# Tuning an antibody Fv against YfcL

The target, YfcL protein from Neptunomonas: MPKTNGDTLYNWLLQQELQGDDDRRFYSSYLLGHVSLALADTEELPEQFIERLNQGLNDAIPDDKLSEKDIEGIHALLAEGLK

The starting Fv, with heavy and light chains each numbered sequentially: VH: EVQLVQSGPELKKPGASVKVSCKASGYTFTDDAMNWVRQAPGQGLEWMGWINTETGKPTYADDFKGRFVFSLDTSVSTAYLQISSLKAEDTAVYYCERVPRYPNWGQGTLVTVSS VL: DIQVTQSPSSLSASVGDRVTITCITSTDRPNSVNWYQQKPGKVPKLLISGVSRLQPGVPSRFSGSGSGTDFTLTISSLQPEDVATYYCLQPKKSADTFGQGTKVEIK

All structures and binding effects here are computed rather than measured, and await experimental testing.

## Mutant 1

With heavy A33->G + heavy Y102->F + light R53->N, the starting baseline is predicted to remain the better binder. In the baseline, heavy A33 rests against target K65, heavy Y102 hydrogen-bonds to target R25, and light R53 to the backbone of target S29. The swaps remove a methyl, a hydroxyl and a long charged side chain. The mutant has no reliable docked structure, and no single swap can be blamed.

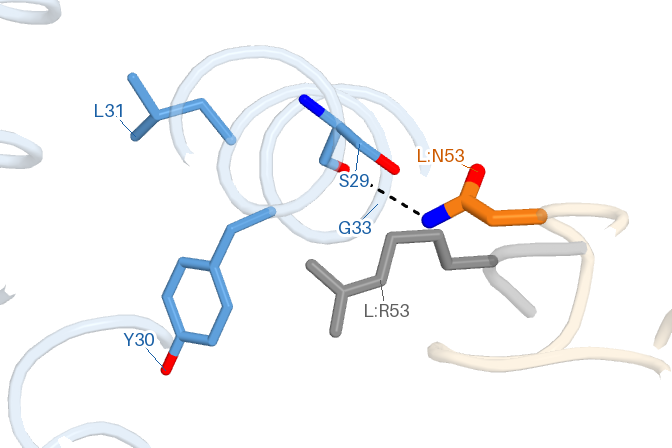
Light R53->N beside target S29, Y30, L31 and G33, with the old side chain gray, the new one orange and target residues blue. Each close-up shows one of several predicted models, with close polar atoms joined by dashes; the text counts only contacts that most of the models share.

## Mutant 2

Light S52->I has a positive computed effect on binding and becomes the baseline. This CDR-L2 serine makes no lasting contact, whereas isoleucine reaches L37 on a target helix. The added hydrophobic contact probably outweighs the loss of heavy A33's contact with target K65.

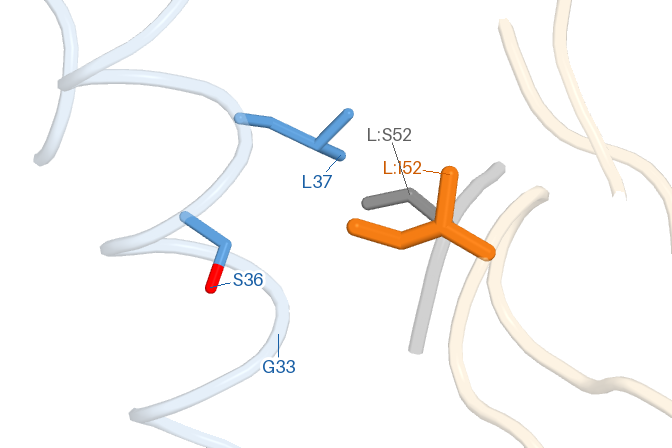
Light S52->I beside target G33, S36 and L37.

## Mutant 3

The Fv with heavy R101->I + light K92->S is expected to bind far less tightly than the baseline. Heavy R101, in CDR-H3, forms salt bridges with target D23 and D70 and lies against target F26, while light K92 only grazes the target. The mutant cannot be placed with confidence. Losing the arginine's charge is the likelier cause, though the swaps are not separated.

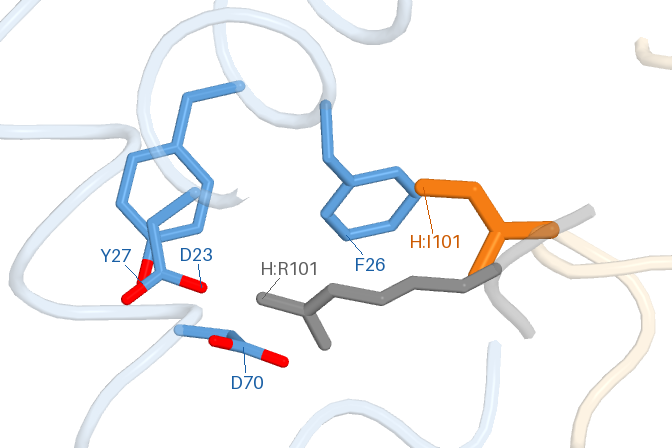
Heavy R101->I, overlaid on the baseline pose, with target D23, F26, Y27 and D70.

## Mutant 4

Given heavy D31->E + light D96->N, the baseline is predicted to stay far ahead. Heavy D31 pairs with target K69 but sits near the like-charged target D23. Light D96, in CDR-L3, pairs with target K65. Glutamate keeps its charge while asparagine is neutral, which casts suspicion on the light swap, but no dependable pose emerges to check this.

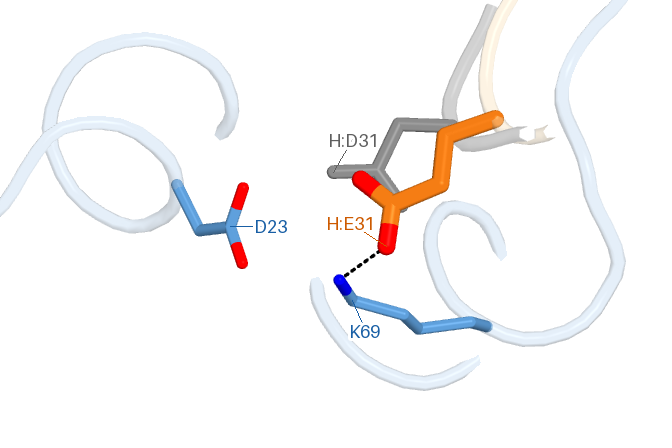
Heavy D31->E near target D23 and K69.

## Mutant 5

For heavy W50->D + light R53->Q, the computed effect on binding is negative. Aspartate keeps the tryptophan's contact with target K65 and adds a salt bridge, and heavy N35 gains a hydrogen bond to that lysine. However, light R53 lies against target Y30, whereas glutamine only skims target S29, L32 and G33. The new polar bonds may not repay the loss of an aromatic ring and the arginine's reach.

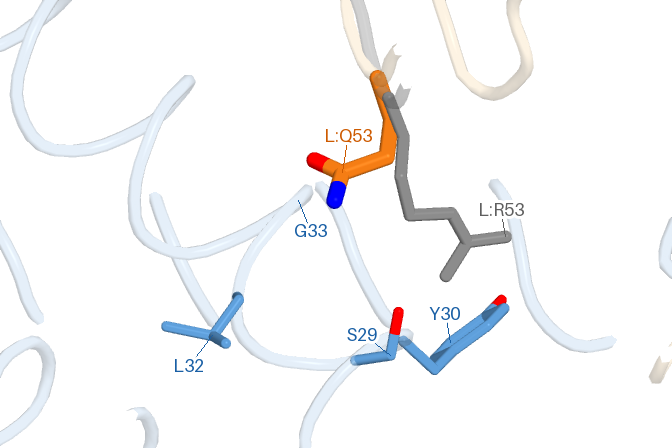
Light R53->Q with target S29, Y30, L32 and G33.

## Mutant 6

The Fv with light N31->L is expected to bind more tightly and takes over as the baseline. Neither side chain holds a steady contact from this CDR-L1 position, so the benefit seems indirect. Light P30 now meets target D59, light R53 meets target G33, and light K92 pairs with target D63, although heavy V99 leaves target K65.

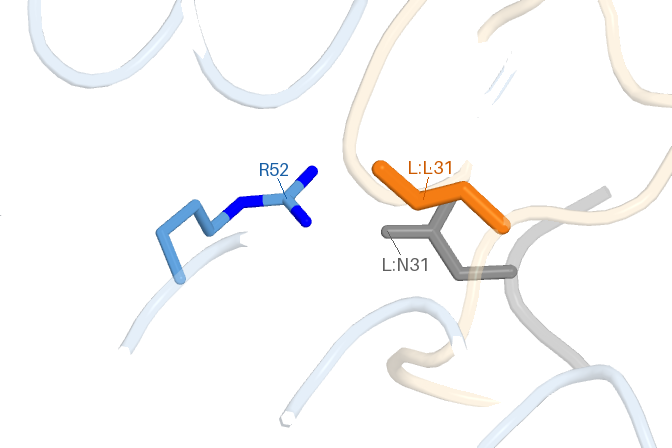
Light N31->L near target R52.

## Mutant 7

With light L31->D + light V33->L, the baseline is predicted to be far outperformed, and both swaps are kept. Where light L31 has no firm contact, aspartate hydrogen-bonds to target H34, forms a salt bridge with target R52, and nestles against target H34, L37 and G56. The recent contacts of light P30 and K92 disappear. Light position 33 has no steady target contact before or after, so the aspartate is the more plausible source of the gain.

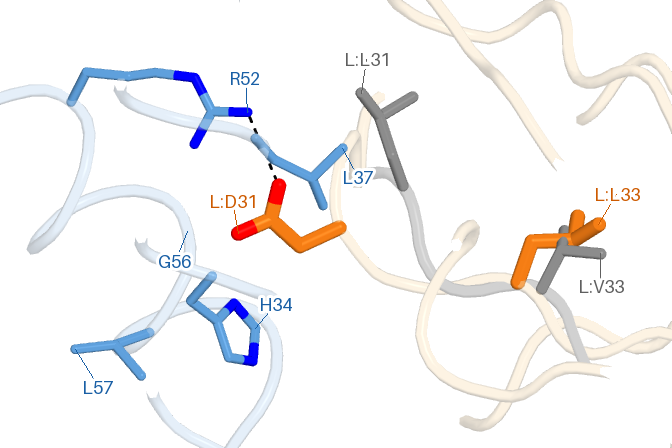
Light L31->D + light V33->L with target H34, L37, R52, G56 and L57.

## Mutant 8

Light P91->V comes out negative for computed binding. Valine presses on target D63, which the CDR-L3 proline only brushes. Meanwhile, light R29 loses its salt bridge with target D63, and light D31 loses its hydrogen bond to target H34 and its contact with target G56. The rigid proline may help position the neighboring CDR-L1 loop.

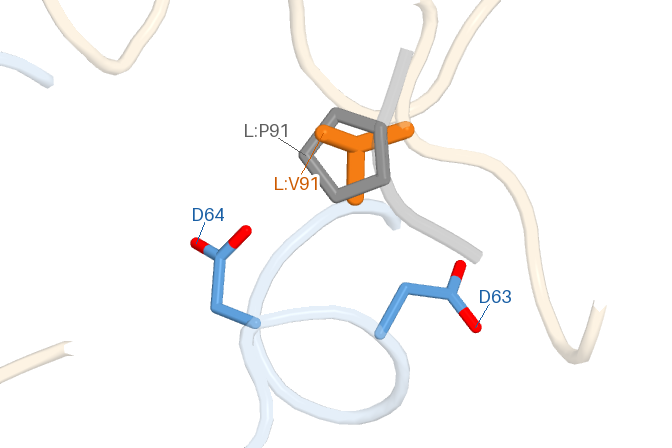
Light P91->V beside target D63 and D64.

## Mutant 9

The Fv with heavy D31->S + heavy R101->Q + light D31->N is expected to bind far more weakly than the baseline. Each swap neutralizes a salt-bridging residue: heavy D31 pairs with target K69, heavy R101 with target D23 and D70, and light D31 with target R52. No trustworthy pose remains. Polar side chains seem unable to replace these charges collectively, but their individual costs are unknown.

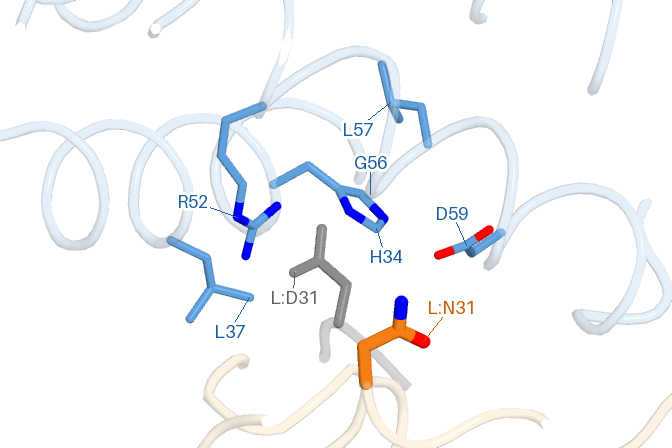
Light D31->N, overlaid on the baseline pose, with target H34, L37, R52, G56, L57 and D59.

## Mutant 10

With heavy E54->Q, the baseline is predicted to be roughly matched, and it stays in place. The CDR-H2 glutamate leans on target S67, while glutamine lightly touches target S67 and E68. The glutamate has no salt bridge to lose, which may explain why its charge is dispensable.

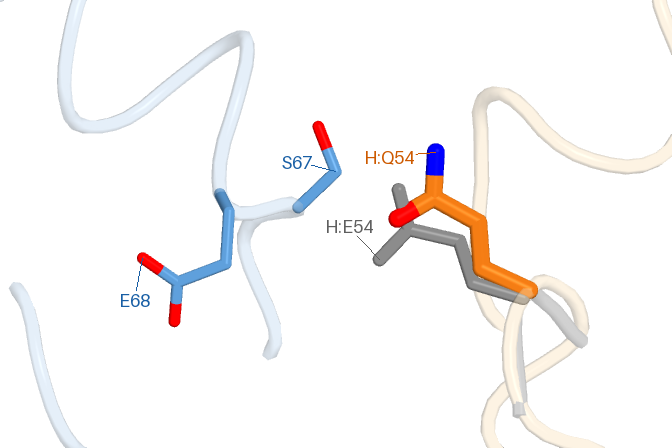
Heavy E54->Q beside target S67 and E68.

## Mutant 11

Light D28->L + light R29->K + light I52->V has a positive computed effect and becomes the baseline. Light R29 pairs with target D63 alone. Lysine lies against and pairs with both target D59 and D63, and also hydrogen-bonds to the D59 backbone. Light position 28 still only grazes target D59, and valine preserves isoleucine's contacts with target G33 and L37. The contacts point to the lysine, though this mutant cannot apportion credit.

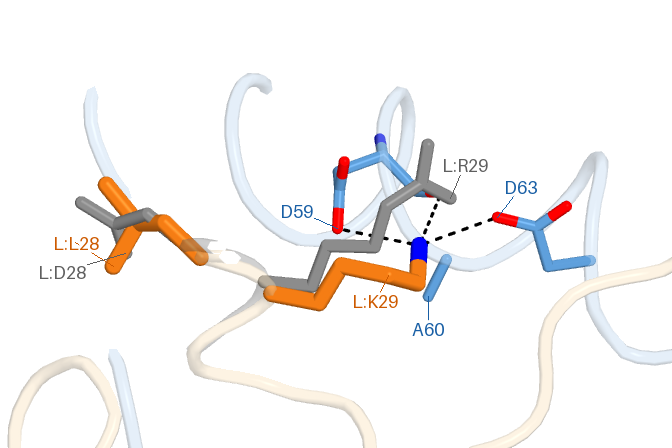
Light R29->K + light D28->L with target D59, A60 and D63.

## Mutant 12

The Fv with light D96->L is expected to bind far less tightly than the baseline. Leucine cannot form the aspartate's salt bridge with target K65, and the docking becomes uncertain. This lone swap, consistent with mutant 4, suggests that the target's loop lysine needs an acidic partner here.

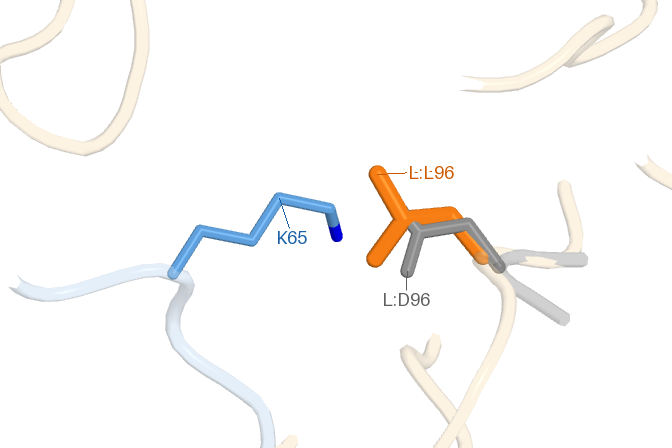
Light D96->L, overlaid on the baseline pose, with target K65.

## Mutant 13

Given light D31->L, the baseline is predicted to be the better binder by a wide margin. Leucine still fits against target H34, L37 and G56, but the hydrogen bond to H34 and the salt bridge with target R52 vanish. Light K29 also sits less snugly on target D63. Although leucine improves on asparagine in mutant 6, filling the space evidently falls well short of aspartate's polar bonds.

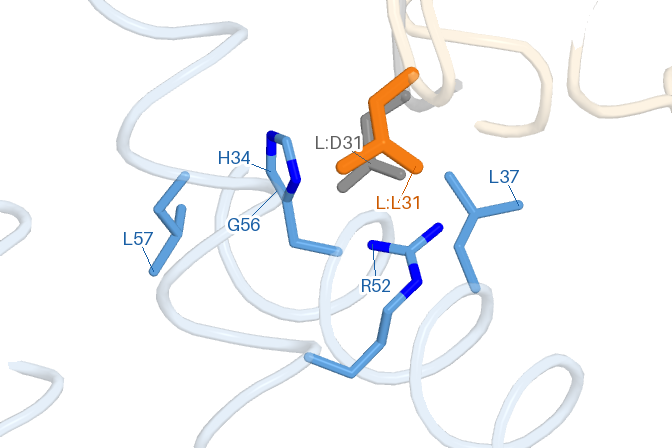
Light D31->L with target H34, L37, R52, G56 and L57.

## Mutant 14

For heavy R101->I + light L28->K, the computed effect on binding is strongly negative. Light L28 hardly reaches target D59, whereas heavy R101 grips target D23, F26 and D70. No convincing pose is found. Every mutant lacking this arginine fares similarly, which implicates it, although it is never swapped alone.

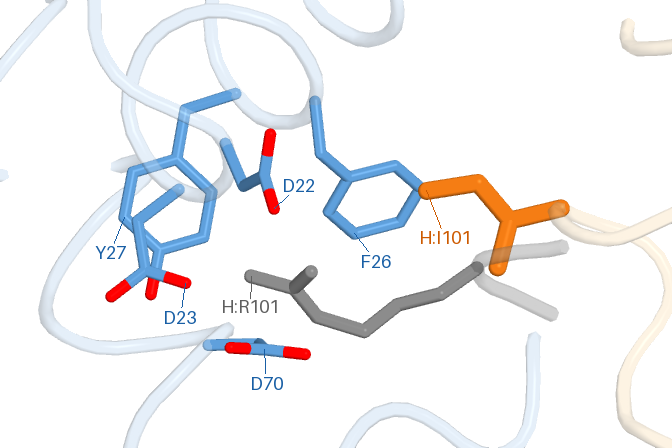
Heavy R101->I, overlaid on the baseline pose, with target D22, D23, F26, Y27 and D70.

## Mutant 15

The Fv with light K29->R is expected to bind less tightly than the baseline. Arginine keeps the hydrogen bond to the target D59 backbone and the pairing with target D63, but loses the packing and salt bridge with D59. Lysine's compact amino group may fit between these aspartates better than a broad guanidinium, supporting its role in mutant 11.

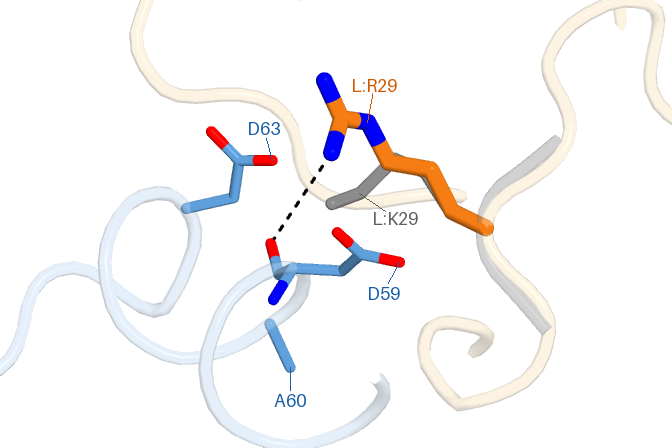
Light K29->R with target D59, A60 and D63.

## What the predictions favor

Mutant 11 is the best design, with a confidently modelled interface and far better predicted binding than the start. It carries light D28->L + R29->K + N31->D + V33->L + S52->V, with the heavy chain unchanged.

Final sequence: VH: EVQLVQSGPELKKPGASVKVSCKASGYTFTDDAMNWVRQAPGQGLEWMGWINTETGKPTYADDFKGRFVFSLDTSVSTAYLQISSLKAEDTAVYYCERVPRYPNWGQGTLVTVSS VL: DIQVTQSPSSLSASVGDRVTITCITSTLKPDSLNWYQQKPGKVPKLLISGVVRLQPGVPSRFSGSGSGTDFTLTISSLQPEDVATYYCLQPKKSADTFGQGTKVEIK

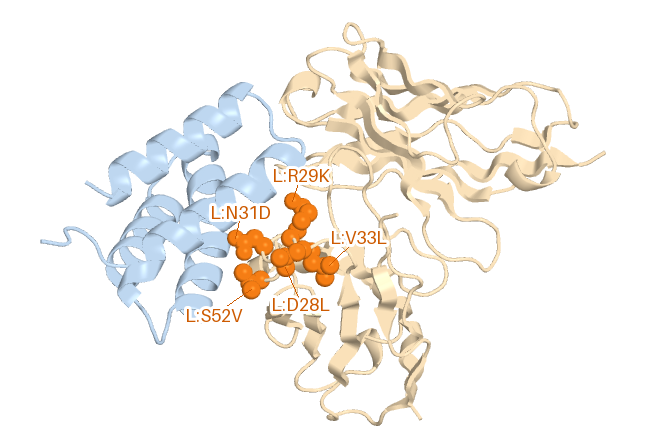
The final complex, with the target pale blue, the Fv pale orange and side chains that differ from the start as orange spheres.

The predictions favor well-placed complementary charges. Single swaps support aspartate at light 31 for target H34 and R52, aspartate at light 96 for target K65, and lysine at light 29 for target D59 and D63. Combined swaps suggest keeping arginine at heavy 101 for target D23, F26 and D70.

Around these charges, the models favor valine or isoleucine at light 52 against target G33 and L37, and proline at light 91. Less certainly, they favor tryptophan at heavy 50 against target K65 and arginine at light 53 along target Y30. Heavy 54 tolerates a neutral amide.

Avoid trading the key charges for hydrophobic or neutral side chains, or treating arginine and lysine as interchangeable. A new local contact can also accompany weaker predicted binding when others are lost elsewhere.